Substitutions in a nanobody against an Immunity protein 35 domain

The target is an Immunity protein 35 domain-containing protein from Gammaproteobacteria, possibly just one domain of it. Its site combines helical residues with loops bearing exposed hydrophobic side chains and backbone groups.

Target sequence: MNISQARDLVNQYLQVEEKKVNEFGCALPNYVNPNIKLVIDEKHTKTHDFGWVFYFNDKKFIETNNWEYALGGNAPIIVDKARTDLIHTGTAHPIEYYVNNYLKNGDPFKE

Starting nanobody (VHH), 113 residues: DVQLVESGGGLVQPGGSLRLSCAASESGLRFSIMAWYRQGPGEQRELVAVIYNNGSTNYADSVKGRFTISRDNAKNMVYLLMSNLRPEDTAVYYCNRYFSDPWGQGTQVTVSS

Predicted structure:
């Protein structure tokens, strides 16, 4: 898998997640769509020998650097060149923790 | 893998008040979209209140005017202030944020005379 294919996988995932995060709370009577657009943060995307670590956030935050638009809980996504799936991480630890666990044990959450 | 810990539940009389708290194992709830849910005996889990990262809020009709969701960014906490409680508010209350945190244990609220 090359980086262009990896971006396509991540963007397909982000389109699904974007719909879900915008619908969060839609069962409530005065719901207003927050109009979040999830995009890859290209400036922070990291290249490794095994593949890539993609970061993402709301397009409004990436374009303006205005913290009012920033999202939390949006853990980085690992893509391995040798695989065809996304490898999700967490936000409780630095990214190196999740990458090292993945390389060692095949699972970002397993020490 | 963030853990959310709910607290502040208990036994109260009808018309009473409680404040529920939600603490995260990591900093950064400030930027999260947070919600409170509840699940009564034999019922499905239902959304009660949401607070968006820009501070706007929304409520289920059943609790509107009686419950207030808020956050304290300095303490990394989310709250649910419940007033004028009714027996129908009896449930386990959970907080959660968007982006796939698992459910915590919740906190039991029992409204009984």
């Amino acid at each position: 898998m090359n980086i262009s294919q990896a971006r396509d996988l991540v963007n397909q995932y982000l389109q699904v997640e974007e719909k879900k995060v915008n619908e969060f709370g839609c069962a409530l009577p005065n719901y207003v769509n927050p109009n979040i657009k999830l995009v890859i943060d290209e400036k922070h995307t990291k290249t490794h020998d095994f593949g890539w670590v993609f970061y993402f956030n709301d397009k409004k935050f990436i374009e303006t650097n205005n913290w009012e638009y920033a999202l939390g809980g949006n853990a980085p996504i690992i893509v391995d060149k040798a695989r065809t799936d996304l490898i999700h991480t967490g936000t409780a630890h630095p990214i190196e923790y999740y990458v090292n666990n993945y390389l060692k044990n095949g699972d970002p959450f397993k020490e | 893998d963030v853990q959310l810990v709910e607290s502040g539940g208990g036994l109260v009389q009808p018309g009473g008040s409680l404040r529920l708290s939600c603490a995260a194992s990591e900093s950064g709830l400030r930027f999260s979209i947070m919600a409170w849910y509840r699940q009564g005996p034999g019922e499905q889990r239902e959304l009660v209140a949401v607070i968006y990262n820009n501070g706007s809020t929304n409520y289920a009709d059943s609790v509107k005017g009686r419950f207030t969701i808020s956050r304290d960014n300095a303490k990394n906490m989310v709250y649910l202030l419940m007033s004028n409680l009714r027996p129908e508010d009896t449930a386990v209350y959970y907080c959660n944020r968007y982006f796939s945190d698992p459910w915590g244990q919740g906190t039991q609220v029992t409204v009984s005379s």

Numbering is sequential along each chain, not an antibody scheme. All structures and outcomes here are computed, and none is measured. Each round modifies the current lead, initially the starting design.

Round 1 makes N53D and N58H in CDR2. Binder N53 hydrogen-bonds to the backbone of target A70, while binder N58 rests on target L28 and N30 and bonds to N30's backbone. Relative to the current lead, the pair makes a far poorer predicted binder. No reliable pose emerges. Aspartate cannot donate asparagine's hydrogen bond, which may matter, but the effects are inseparable.

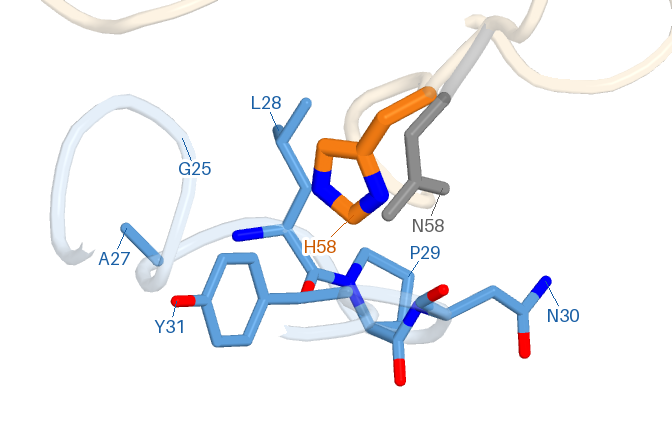
N58H, laid onto the earlier pose near target L28, P29 and N30, with the old side chain gray, the new orange and target residues blue. Dashes in these pictures mark polar contacts in a single prediction; the discussion ignores those that don't recur across predictions.

Round 2 combines F31D, Y52F and N53S. Binder F31, in CDR1, lies against target W67 and A70, with a backbone bond to G72. Binder Y52, in CDR2, bonds to target F24's backbone and touches P34, and binder N53 bonds to target A70. Where these substitutions are made, predicted affinity drops sharply. The pose is uncertain, and either the added charge or the altered hydrogen-bonding groups could be responsible.

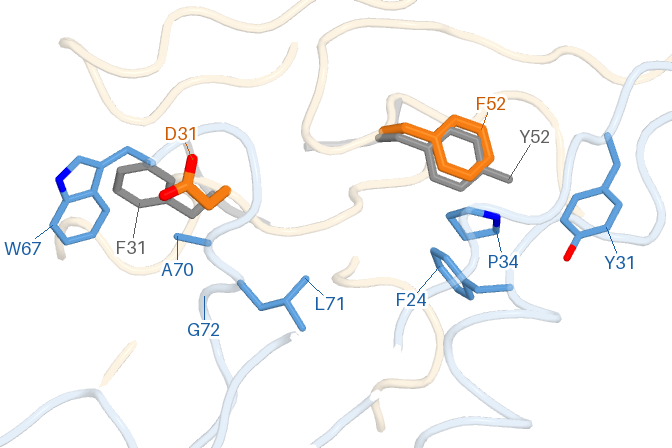
F31D and Y52F, laid onto the earlier pose near target F24, P34, W67 and A70.

Round 3 tries R97L in CDR3, where the arginine hydrogen-bonds to target T91. Once it is introduced, the modelled interaction weakens. Leucine cannot make that bond, though without a dependable pose the cause stays open.

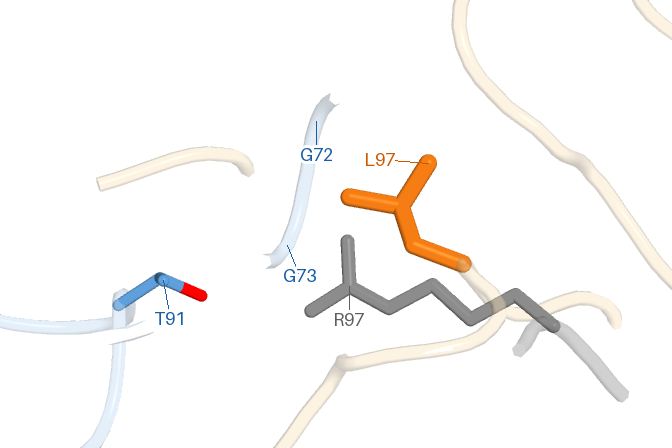
R97L beside target G72, G73 and T91.

Round 4 makes F31I and M34T in CDR1. Binder F31 sits on target W67 and A70, while M34 has no consistent contact. Carrying both, the binder is improved in predicted binding and becomes the current lead. I31 makes no stable contact and T34 only grazes target F24, but binder R30 now bonds to the backbones of target W67 and A70, as binder N53 loses its A70 bond. The gain may come from the loop resettling, with neither substitution isolated.

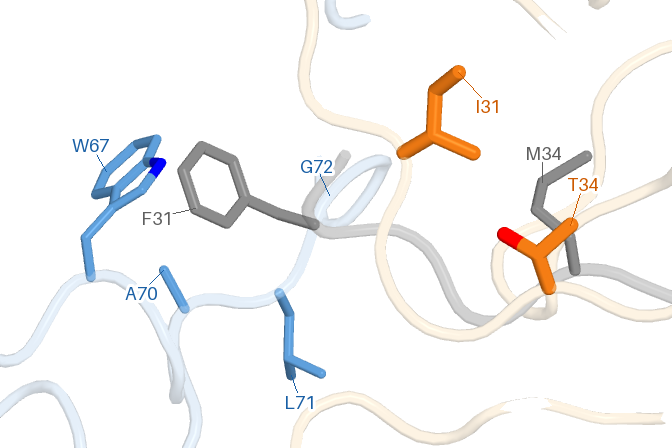
F31I and M34T, with target W67, A70, L71 and G72.

Round 5 tries V50L in CDR2, where valine touches target F24 and L28. Relative to the current lead, it makes a poorer predicted binder. Leucine keeps only F24, and binder N53 loses its contacts with target I36, D58 and L71. The longer side chain probably nudges CDR2 out of place.

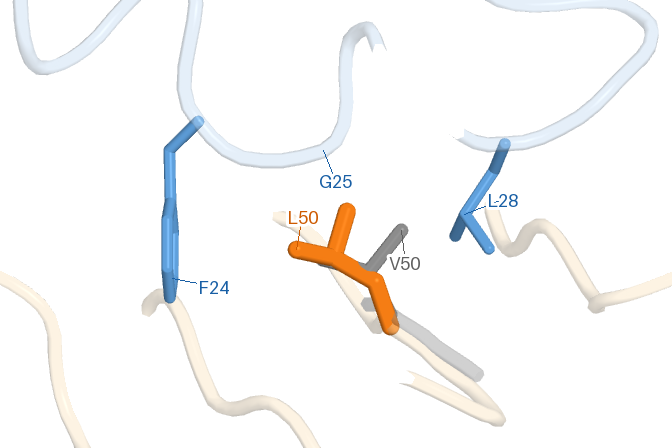
V50L beside target F24, G25 and L28.

Round 6 pairs L29F with Y52N. Binder L29, in CDR1, leans on target T91, and Y52 engages target F24 and P34. Where both are made, predicted affinity falls steeply. No convincing pose remains. Phenylalanine may crowd its spot, or asparagine may be too short to replace tyrosine.

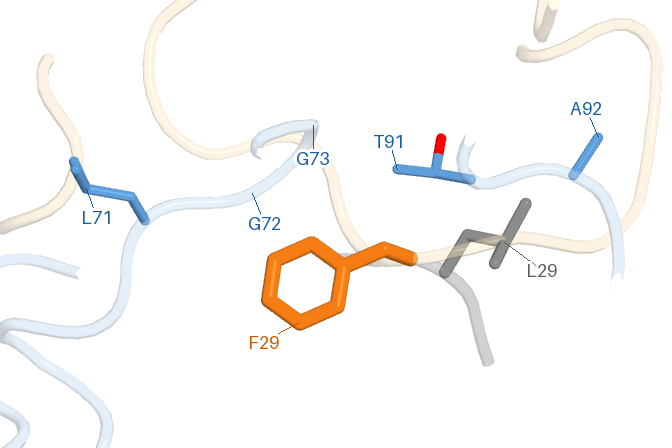
L29F near target G72, G73, T91 and A92.

Round 7 makes S32D and Y52R. Binder S32, in CDR1, touches target L71 and bonds to G72's backbone, while Y52 holds target F24 and P34. Once these are introduced, the modelled interaction weakens greatly. The pose is unresolved, but both put charge against uncharged surface, a plausible cost.

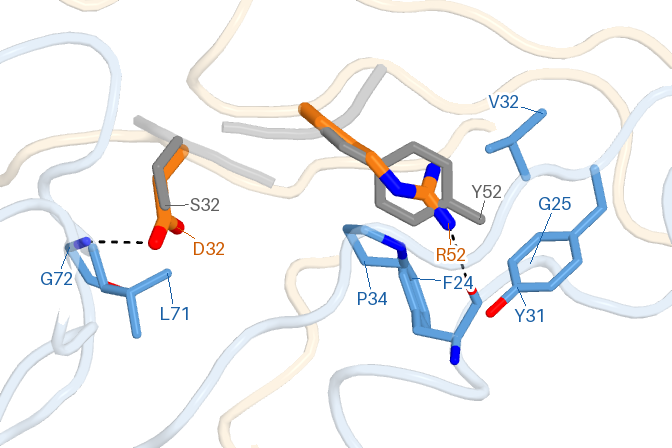
Y52R and S32D near target F24, P34, L71 and G72.

Round 8 combines L29N, Y52Q and F99E. Binder L29 touches target T91, Y52 meets target F24 and P34, and CDR3's F99 nestles against target F56, L71, G73 and N74. Carrying all three, the binder is severely impaired in predicted binding. There is no trustworthy pose, and trading so much hydrophobic surface for polar groups is the likely problem.

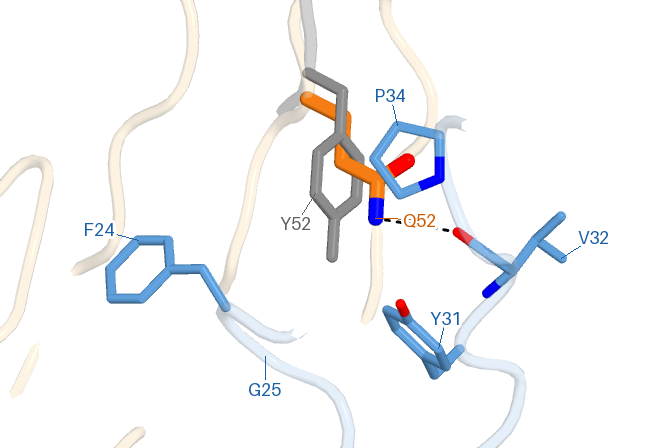
Y52Q beside target F24, Y31 and P34.

Round 9 makes Y52H and N58T. Binder Y52 contacts target F24 and P34, and binder N58 contacts target L28 and N30. Relative to the current lead, the pair makes a poorer predicted binder. Histidine retains P34 and the F24 backbone bond, whereas threonine keeps L28 but loses N30. That loss could explain the decline, although the smaller ring at 52 may contribute.

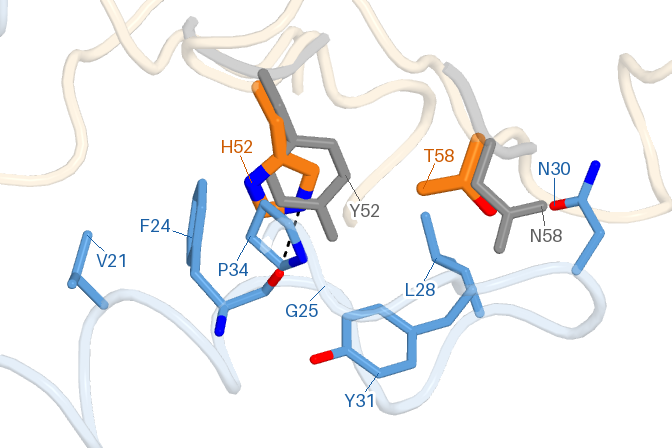
N58T and Y52H with target F24, L28, N30 and P34.

Round 10 tries Y98F in CDR3. The binder's tyrosine bonds to target E17 and lies across K20, V21 and F24. Where this substitution is made, predicted affinity is essentially preserved, and the current lead stays. Phenylalanine keeps the packing without the bond, suggesting that the ring matters more than the hydroxyl.

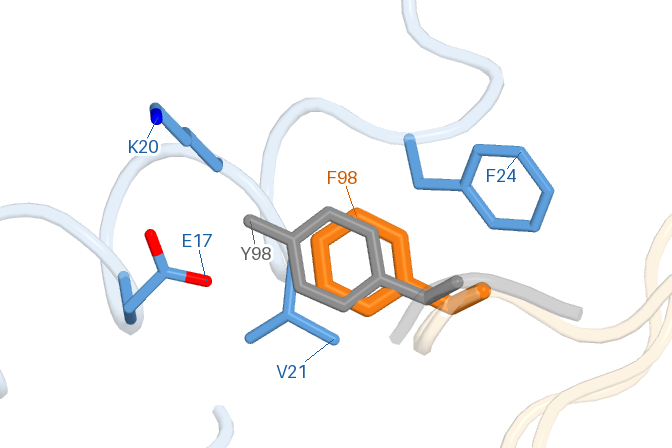
Y98F against target E17, K20, V21 and F24.

Round 11 tries S32W, replacing the serine next to target L71 and G72. Once it is introduced, the modelled interaction weakens drastically. No credible pose is found, probably because tryptophan cannot fit so close to the target's backbone.

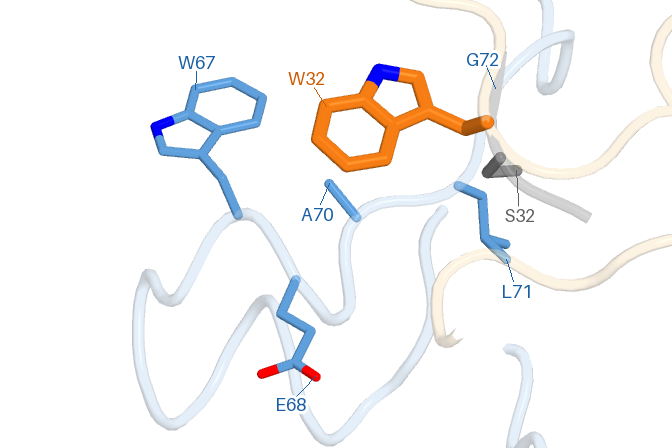
S32W near target W67, A70, L71 and G72.

Round 12 combines I33L, N96M and R97T. Binder I33, in CDR1, touches target F24 and L71. In CDR3, N96 brushes target F24, and R97 now only skims F24, G72, G73 and T91. Carrying these substitutions, the binder is improved in predicted binding and becomes the current lead. L33 keeps F24, while M96 and T97 hardly reach it. Binder S32 shifts its backbone bond from target G72 to A70, and binder N58 loses its bond to target N30. These contacts do not explain the gain, but arginine at 97 evidently is not required in this background.

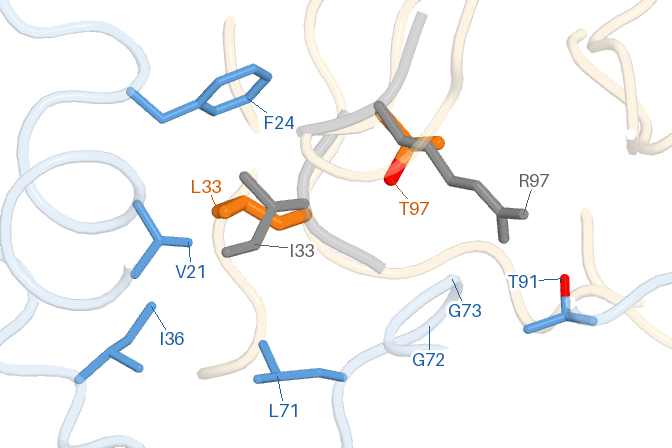
I33L and R97T with target F24, I36, L71 and T91.

Round 13 pairs R30I with Y98E. Binder R30 bonds to the backbones of target W67 and A70, and binder Y98 bonds to target E17 and covers K20, V21 and F24. Relative to the current lead, the pair makes a much poorer predicted binder. I30 merely grazes target G72 and G73, and E98 keeps only V21. Lost backbone bonds, the missing ring and a negative charge near target E17 could all contribute.

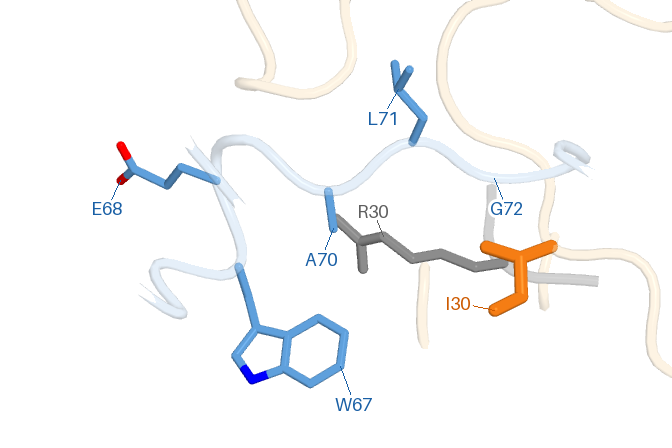
R30I near target W67, A70 and G72.

Round 14 tries F99L, where the binder's ring touches target F56, L71, G73 and N74. Where leucine is substituted, predicted affinity slips. It reaches only G73 and N74, and several contacts shift elsewhere. A smaller, nonaromatic side chain probably fills this spot less well.

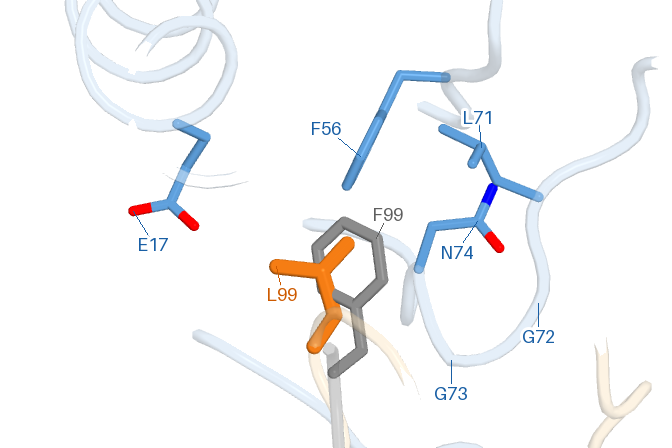
F99L with target F56, L71, G73 and N74.

Round 15 tries N54G in CDR2, where the asparagine rests on target Y69. Once it is introduced, the modelled interaction strengthens, and this becomes the current lead. G54 has little contact itself, but the backbone of binder G55 gains a bond to target E68. Glycine's flexibility and lack of bulk may let the turn approach more closely.

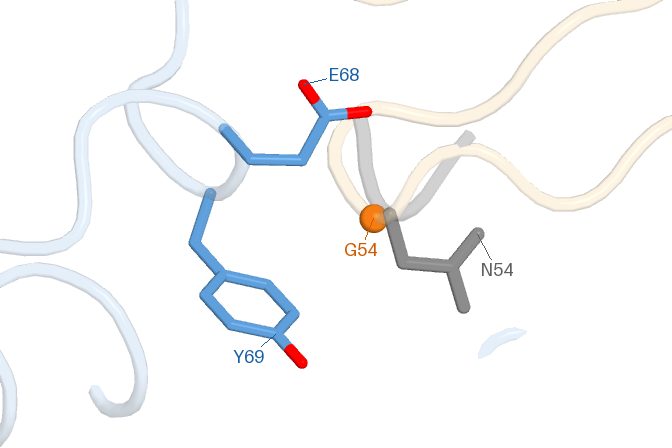
N54G beside target E68 and Y69.

Round 16 tries F99Y, with the binder's phenylalanine now touching target E17, F56, G73 and N74. Carrying it, the binder is about unchanged in predicted binding, and the current lead stays. Tyrosine keeps only G73 and N74, as leucine did, so losing F56 cannot by itself explain round 14. Ring size or shape may matter more.

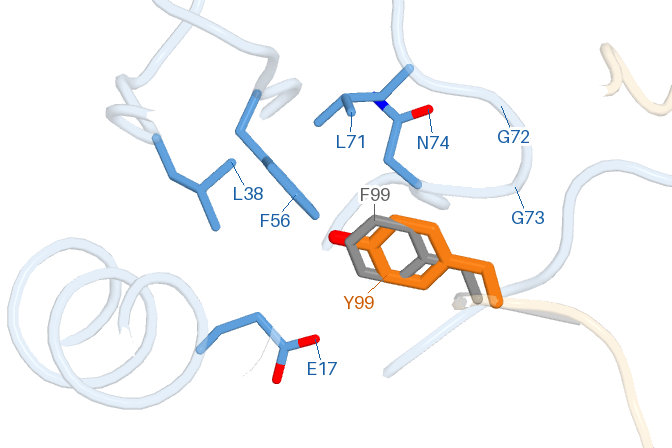
F99Y with target E17, F56, G73 and N74.

The overall best is the round 15 design, carrying F31I, I33L, M34T, N54G, N96M and R97T. It is predicted to bind far better than the start, with a confidently modelled interface.

Final sequence: DVQLVESGGGLVQPGGSLRLSCAASESGLRISLTAWYRQGPGEQRELVAVIYNGGSTNYADSVKGRFTISRDNAKNMVYLLMSNLRPEDTAVYYCMTYFSDPWGQGTQVTVSS

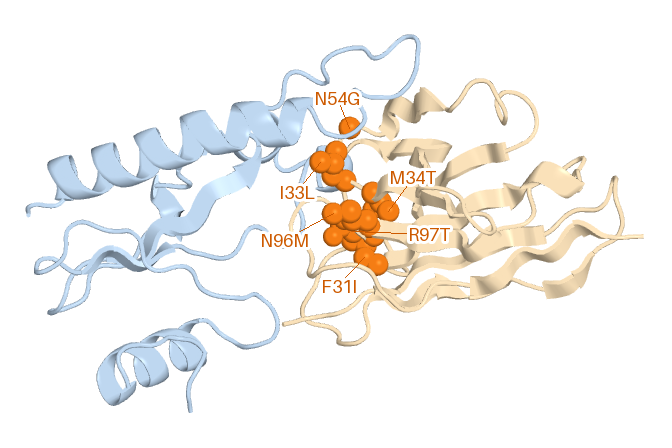
The final complex, with the target pale blue, the binder pale orange and side chains that differ from the start as orange spheres.

The predictions favor a binder that covers the hydrophobic patch around target F24 and L28, here using binder L33, A35, L47, V50 and Y52, with valine preferred over leucine at 50. They favor aromatic rings at binder 98, over target K20, V21 and F24, and at 99, by target G73 and N74. Phenylalanine and tyrosine serve about equally at both.

Along target W67 to L71, the favored design supplies hydrogen bonds: binder R30, S32 and N53 address the backbone, and N53 also reaches target D58. Glycine at binder 54 accompanies a bond from G55 to target E68, which also meets framework R71 in a salt bridge and N73 in a hydrogen bond.

The predictions argue against great bulk at binder 32 and leucine at 99, and against R97L in the starting background. Keeping binder Y52 and avoiding acidic residues at 31, 32, 53, 98 and 99 also look prudent, although those changes were only tried in combinations, so their individual costs are unknown.